# A helical minibinder against a Paenibacillus AbiEii/AbiGii family protein

The target was a Paenibacillus protein of the nucleotidyl transferase AbiEii/AbiGii toxin family. The site lay on its C-terminal helices and adjoining loops, an alanine-rich hydrophobic surface bordered by acidic side chains.

Target sequence: MSQTTRIHHALSVIQETAGGGKWVLGGSAGLLLRGLSLASPPRDIDLYCDEEDHPAIHSALSRYATDEPQFSETDIYRSTLSHYRIGECRIELVGGFQVRSLGSCYKVDVKGLLIPYGESVGISGYSASGEYVRIVPFAHELVFNALREREDRVRQIADAMASAGGAHSDVLAVIAAHNELSPFVMERLAEWLERK

Starting minibinder, 78 residues: SRKLTPREMHDEQFKILQKWAAKRKAAGGPSSNPRLRMGADFLAALLALYIAKVKAEGLIDDEEALRRGEELVARVRS

Predicted complex (target, then binder):
Amino acid sequence: MSQTTRIHHALSVIQETAGGGKWVLGGSAGLLLRGLSLASPPRDIDLYCDEEDHPAIHSALSRYATDEPQFSETDIYRSTLSHYRIGECRIELVGGFQVRSLGSCYKVDVKGLLIPYGESVGISGYSASGEYVRIVPFAHELVFNALREREDRVRQIADAMASAGGAHSDVLAVIAAHNELSPFVMERLAEWLERK
Amino acid sequence: SRKLTPREMHDEQFKILQKWAAKRKAAGGPSSNPRLRMGADFLAALLALYIAKVKAEGLIDDEEALRRGEELVARVRS
């Protein structure tokens, strides 16, 4: 079974079990489904939700849970984390995500920003009808990967934004204006957008 | 040292964006390169949102907001 098929199956189960509208797919699995070529296959399926929605999503997914929601804080990241297993896929649900790096604080707003500005990608369900999953906007991934200094990933995402066209620069501006990004990070984002 | 006030943070960010616009003008402008255009679109959108934000917060008046908006249009269209 292909990696994409395993990911689609797990997402179909999550969608049927927890519903939509309160979580969004991000990370390497999201980028893979958006068509990026990754150096390594995704290890986890990363889902994001707002802190207030985490308990309800966890309760809905409890039959698949491998732990309980726990607060986690490192030098850079702050979140509530919980984990699940669906088939061969490990799922990480990240609630109330914050990234503090490079003089910036990016507070991820799932319902206010990531879902409205995200993209729906079709997945195959076992139920015969087409299903869709909401994936974070490329602009989110650009900011996130710039803050964790993943320059290889930033380049790939900027290239995808340029190839796709559309309003990606506008979404990036909305995220930047909503948050407290340092002048250094703002200059760096502009430089990556302009680089070939 | 001390945390910047919202006004001070906005003014610093606006200075950086103006410096970036000047750098791009010196490099020949956005029409010659699709990636320079993407950067220009980001810069224009961000500057417009910051002008609207500081006006809504009462940090600048209508006259200053108009002046900054006119400068933004001039820089983007060069």

Every statement about binding here rests on a prediction, and the structures too were computed rather than measured.

In the starting model, binder helix 1 ran along target residues P183 to E194, while helix 2 set F42 among the target's L172, A173, A176, L189, A190 and L193. Each variant made one substitution in the running best. Throughout, residues numbered above 78 belong to the target and the others to the binder.

## Helix 2 along the target's helices

Binder Y50 rested against target A177, and the first variant replaced it with glutamine. With Y50Q present, the binder's predicted hold on the target stayed about the same, so the starting design remained the running best. Q50 found no lasting partner, and a hydrogen bond from the M38 backbone to target S169 disappeared. The tyrosine's contact was probably contributing little.

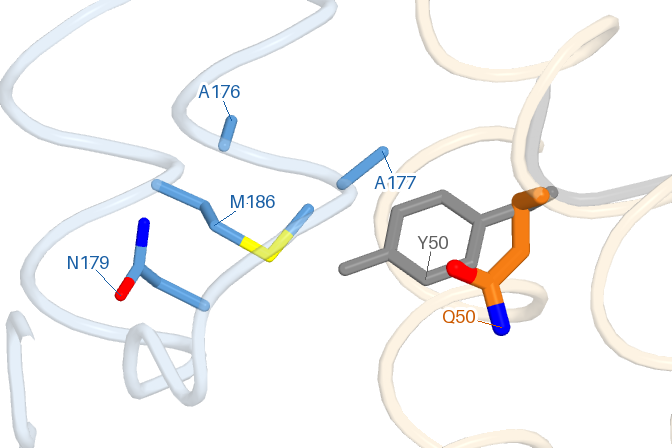
Y50Q near target A176, A177, N179 and M186, with the old side chain in gray, the new one in orange and target residues in blue. In every panel, a dashed line is a polar contact in that particular model; the description keeps to bonds found in a majority of the models.

G39A added a methyl group where the glycine had only grazed target L193 and E194. Predicted affinity after this substitution was greatly improved, and the variant became the running best. A39 packed against target A190 and E194, although the M38 bond to S169 was again lost. The methyl likely filled a small gap, and alanine's greater helix propensity may also have steadied helix 2.

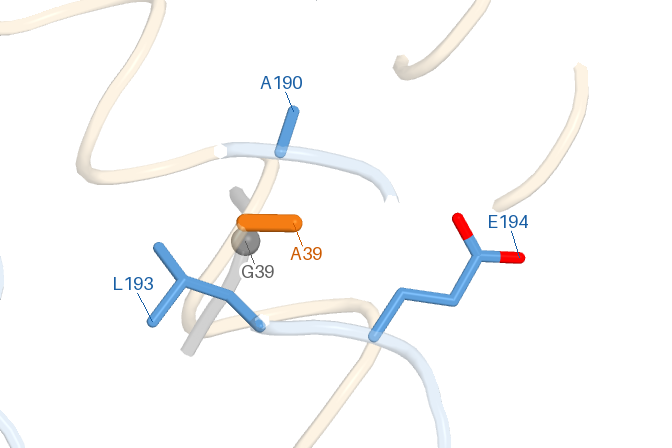
G39A with target A190, L193 and E194.

A45 sat at the limit of contact with target D170 and A173, and A45R put a long, positively charged side chain there. The substitution appeared to impair modelled binding and was dropped. The arginine lay against both residues but formed no salt bridge with D170. It may have paid for confining a flexible chain without gaining a polar bond in return.

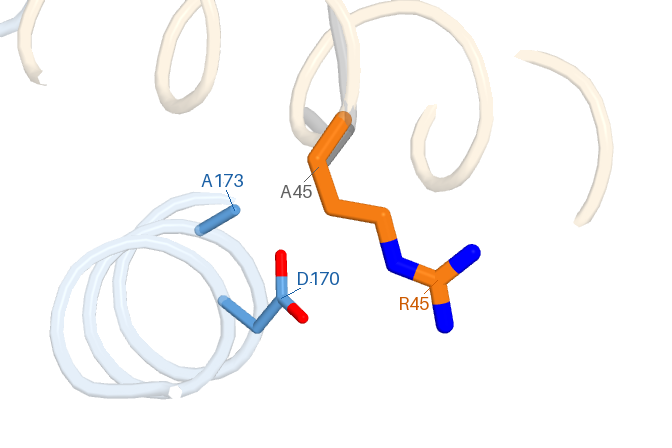
A45R beside target D170 and A173.

L36R exchanged a leucine that leaned on target E194 for arginine. With it in place, the predicted hold loosened sharply, and the leucine was kept. R36 scarcely reached E194. Binder R35 gained a contact with A158, but helix 1 lost the packing of L4 on P183 and W20 on E191, along with the salt bridge from K23 to E194. Leucine's packing seemed to support the surrounding interface in a way that a complementary charge could not.

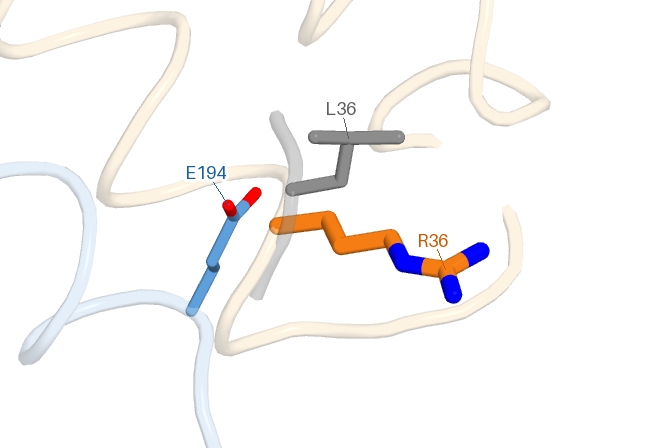
L36R next to target E194.

A45N placed a short amide at the alanine that skirted target D170 and A173. Computed affinity improved, and A45N joined G39A in the running best. N45 formed a hydrogen bond to D170, and R35 picked up a contact with target K196. Asparagine apparently had the length and geometry to engage the aspartate, where arginine had merely lain alongside it.

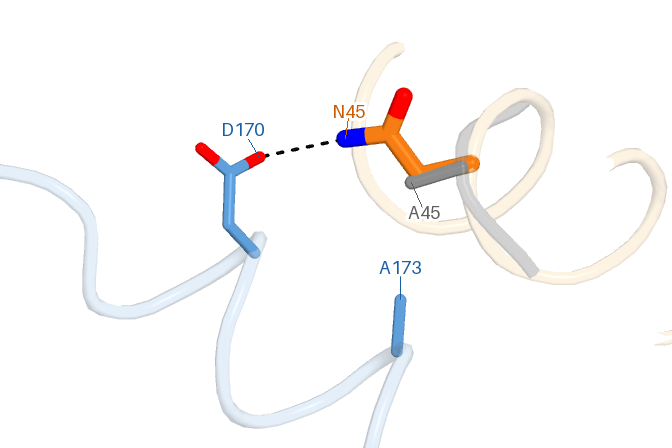
A45N beside target D170 and A173.

L43 packed against target A190, and L43V shortened it to a beta-branched side chain. In the prediction, L43V impaired binding severely, and it was not kept. Valine hardly reached A190, and the contacts of helix 1 rearranged. Q13 gained a hydrogen bond to the target's L181 backbone and a contact with P183, and L17 met M186, while L4 left P183 and both K19 and W20 lost contacts with E187. Leucine's particular shape may have helped seat the two helices together on the target.

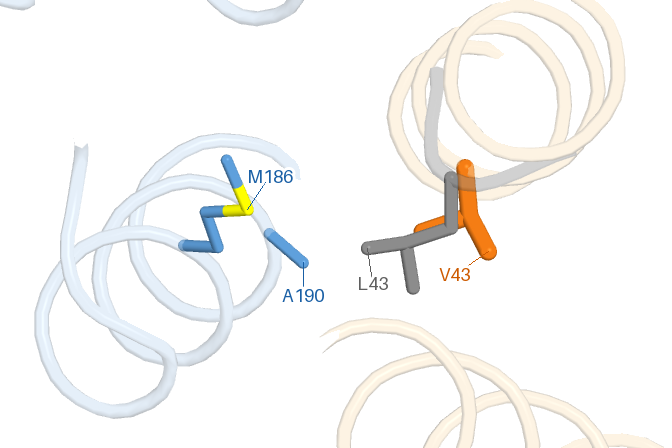
L43V with target M186 and A190.

L49 covered target A173, V174 and A177, and L49W replaced it with a broad indole ring. Once tryptophan was present, the modelled grip became much looser, so L49 stayed. W49 kept V174 and A177 and reached H178 but gave up A173. Binder K53 lost its hydrogen bond to the A177 backbone, while M38 gained a contact with M161. This patch of small side chains probably fitted leucine more closely than a rigid ring.

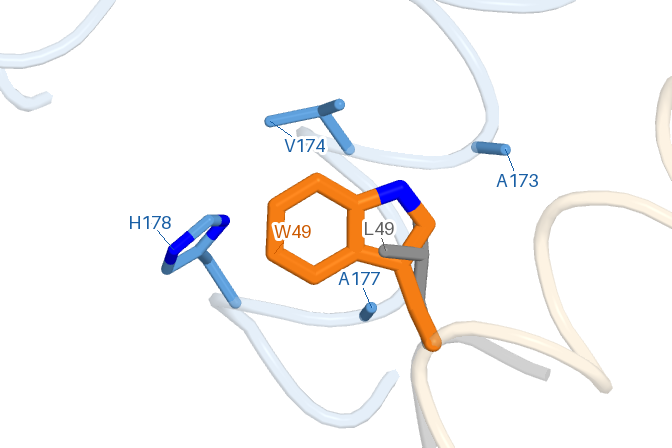
L49W among target A173, V174, A177 and H178.

## Helices 1 and 2, in and around the contact face

F14H changed a helix 1 phenylalanine that had no persistent contact with the target. Predicted affinity afterwards was higher, and F14H was carried forward with G39A and A45N. The histidine made no persistent contact either, and the only change elsewhere was the loss of the K53 hydrogen bond to the A177 backbone. The contacts did not explain the gain, though they suggested that this bond was dispensable.

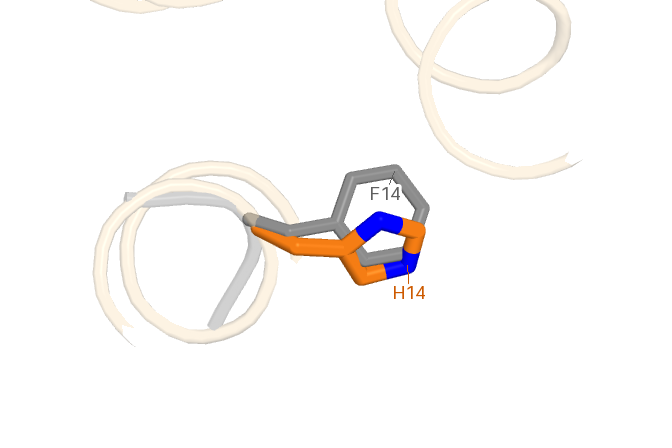
F14H, with no target residue close enough to be drawn.

L43F put an aromatic ring in place of the leucine lying on target A190. It appeared to impair computed binding heavily and was discarded. F43 still touched A190 and no other contact changed, so the contacts gave no reason for the drop. Since both a smaller and a larger hydrophobic residue fared badly, the position probably depended on a close steric fit.

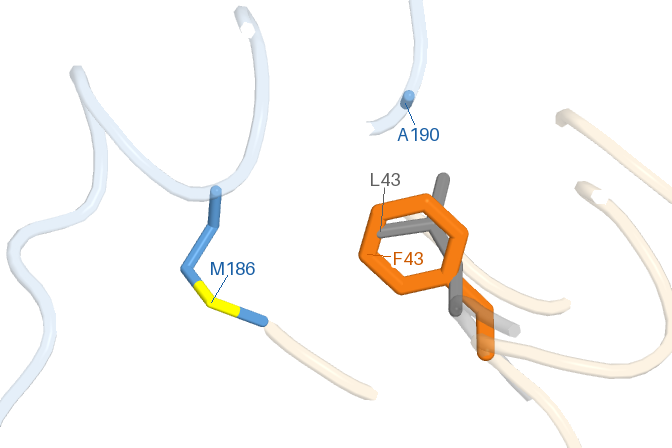
L43F with target M186 and A190.

N45Y replaced the asparagine that hydrogen-bonded to target D170 with a larger hydrogen-bond donor. With tyrosine there, the expected hold on the target was far weaker, and N45 was retained. The binder could not be placed reliably, so its new contacts were unknown. Taken with the arginine result, this suggested that position 45 tolerated bulk poorly, even when the side chain was polar.

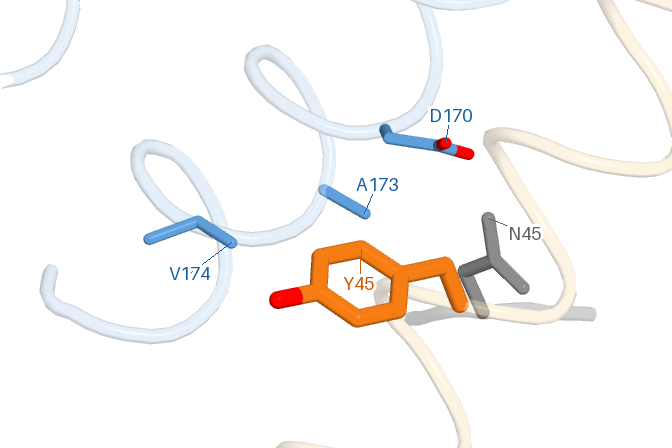
N45Y laid onto the earlier design's pose, with target D170, A173 and V174.

W20 on helix 1 spread across target E187, A190 and E191 and hydrogen-bonded to E194. W20N exchanged it for a small amide. Modelled affinity was greatly reduced, and the tryptophan stayed. This variant also lacked a trustworthy bound arrangement. An indole offers a wide packing surface and a hydrogen-bond donor together, and asparagine presumably could not supply both over that distance.

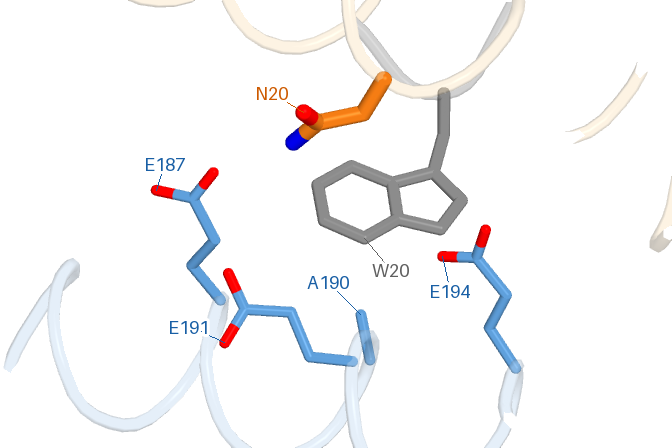
W20N laid onto the earlier design's pose, with target E187, A190, E191 and E194.

## Helix 3 and the contacts near the target's C-terminus

R68E reversed a charge on helix 3, at a residue with no stable target contact. It appeared to have essentially no effect on predicted binding, and the running best kept its arginine. E68 likewise stayed clear of the target, although W20 gained a hydrogen bond to E187. The position was probably too remote for its charge to matter much.

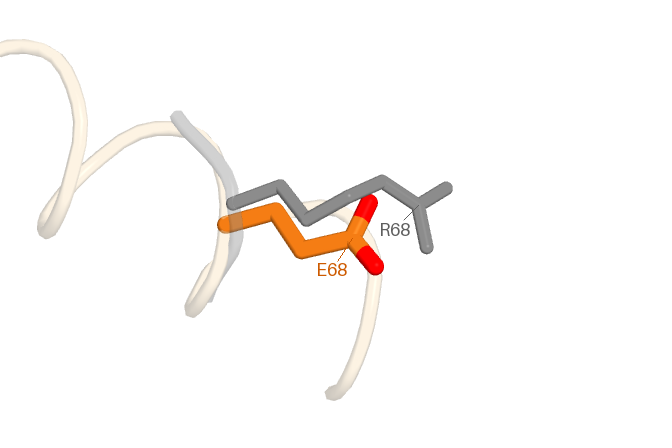
R68E, with no target residue near enough to be shown.

R35 on helix 2 formed a salt bridge with target D159, packed against A162, L193 and E194, and hydrogen-bonded to the backbone of W192, L193 and R195. With R35W present, the computed hold loosened, and the variant was set aside. Tryptophan lay against A162, E194 and K196 but made none of those polar bonds. Arginine likely suited this spot because it could both pair with an acid and donate to the carbonyls exposed at the end of a target helix.

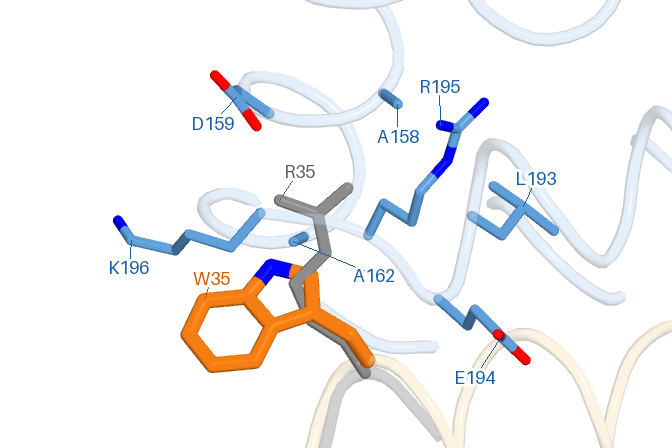
R35W with target A158, D159, A162 and L193 through K196.

K23 on helix 1 made a salt bridge with target E194, and K23F replaced it with a nonpolar ring. Predicted affinity fell steeply, so the lysine remained. No dependable model of the complex emerged. One plausible reading was that phenylalanine brought hydrophobic bulk up to a carboxylate while offering it no polar partner.

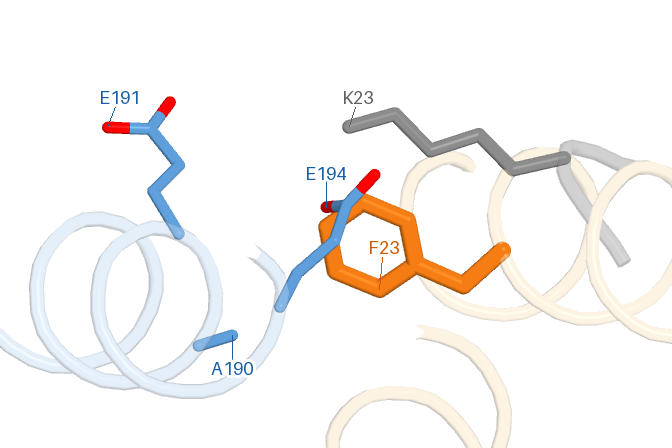
K23F laid onto the earlier design's pose, with target A190, E191 and E194.

K23H replaced the same lysine, the partner of target E194, with a polar ring. This appeared to leave modelled binding about where it was, and the running best did not change. H23 hydrogen-bonded to E194 and packed against it. Alongside K23F, this implied that the position needed a polar interaction with the glutamate, though not necessarily a salt bridge.

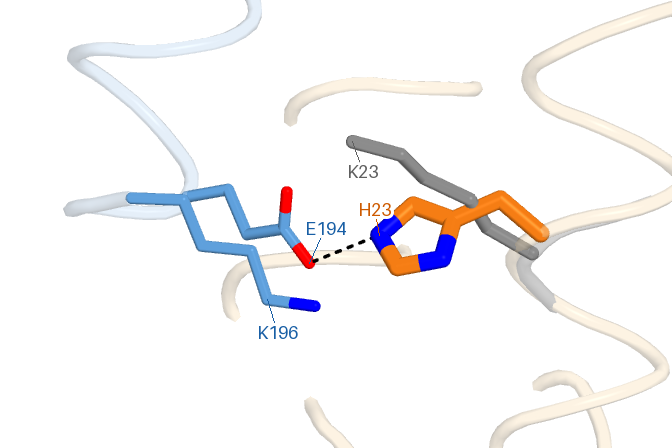
K23H with target E194 and K196.

## Helix 2 over the alanine patch

L46 touched target A176, A177 and M186, and L46A trimmed it to a methyl group. With alanine present, the predicted hold was roughly unchanged, and the leucine was kept. A46 contacted A173 instead. Binder F42 and L43 both gained contacts with M186 as M9 lost its own, and W20 added a hydrogen bond to E187. The neighbouring side chains may have compensated for the missing bulk.

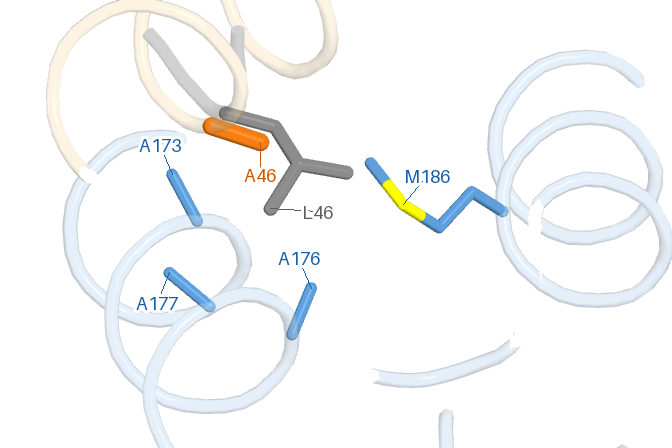
L46A with target A173, A176, A177 and M186.

## The interface as a whole

The best design overall carried F14H/G39A/A45N. It was predicted to bind far better than the starting design, and its interface was modelled with confidence.

Final sequence: SRKLTPREMHDEQHKILQKWAAKRKAAGGPSSNPRLRMAADFLANLLALYIAKVKAEGLIDDEEALRRGEELVARVRS

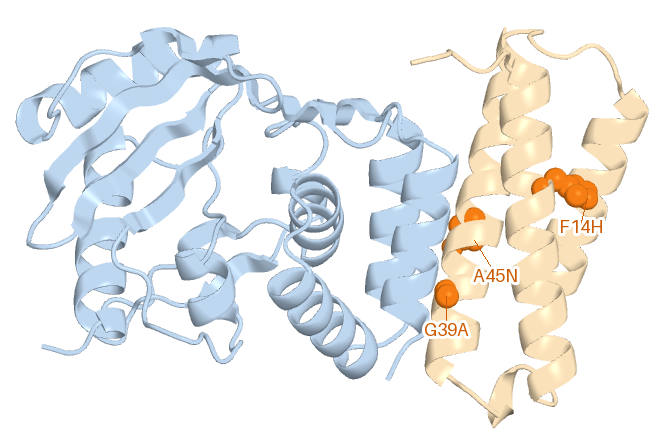
The final complex, with the target in pale blue, the binder in pale orange and the side chains of F14H/G39A/A45N as orange spheres.

For this target, the predictions favored closely fitted hydrophobic side chains along helix 2: alanine at 39 and leucine at 43 against target A190, with leucines also at 36 and 49. F42 sat at the centre of this surface, though it was never varied. On helix 1 they favored tryptophan at 20, spanning target E187 to E194, and histidine at 14 for reasons the contacts did not reveal.

Around the acidic border, they favored polar groups that reached a specific partner: arginine at 35 for target D159 and the backbone near the C-terminus, asparagine at 45 for D170, and lysine or histidine at 23 for E194. Positions 46, 50 and 68 each tolerated the one substitution tried. The predictions argued against large aromatic rings at 43, 45 and 49, shorter side chains at 20 and 43, giving up the polar bonds at 23 and 35, and placing arginine at 36 or 45 merely because an acid lay nearby.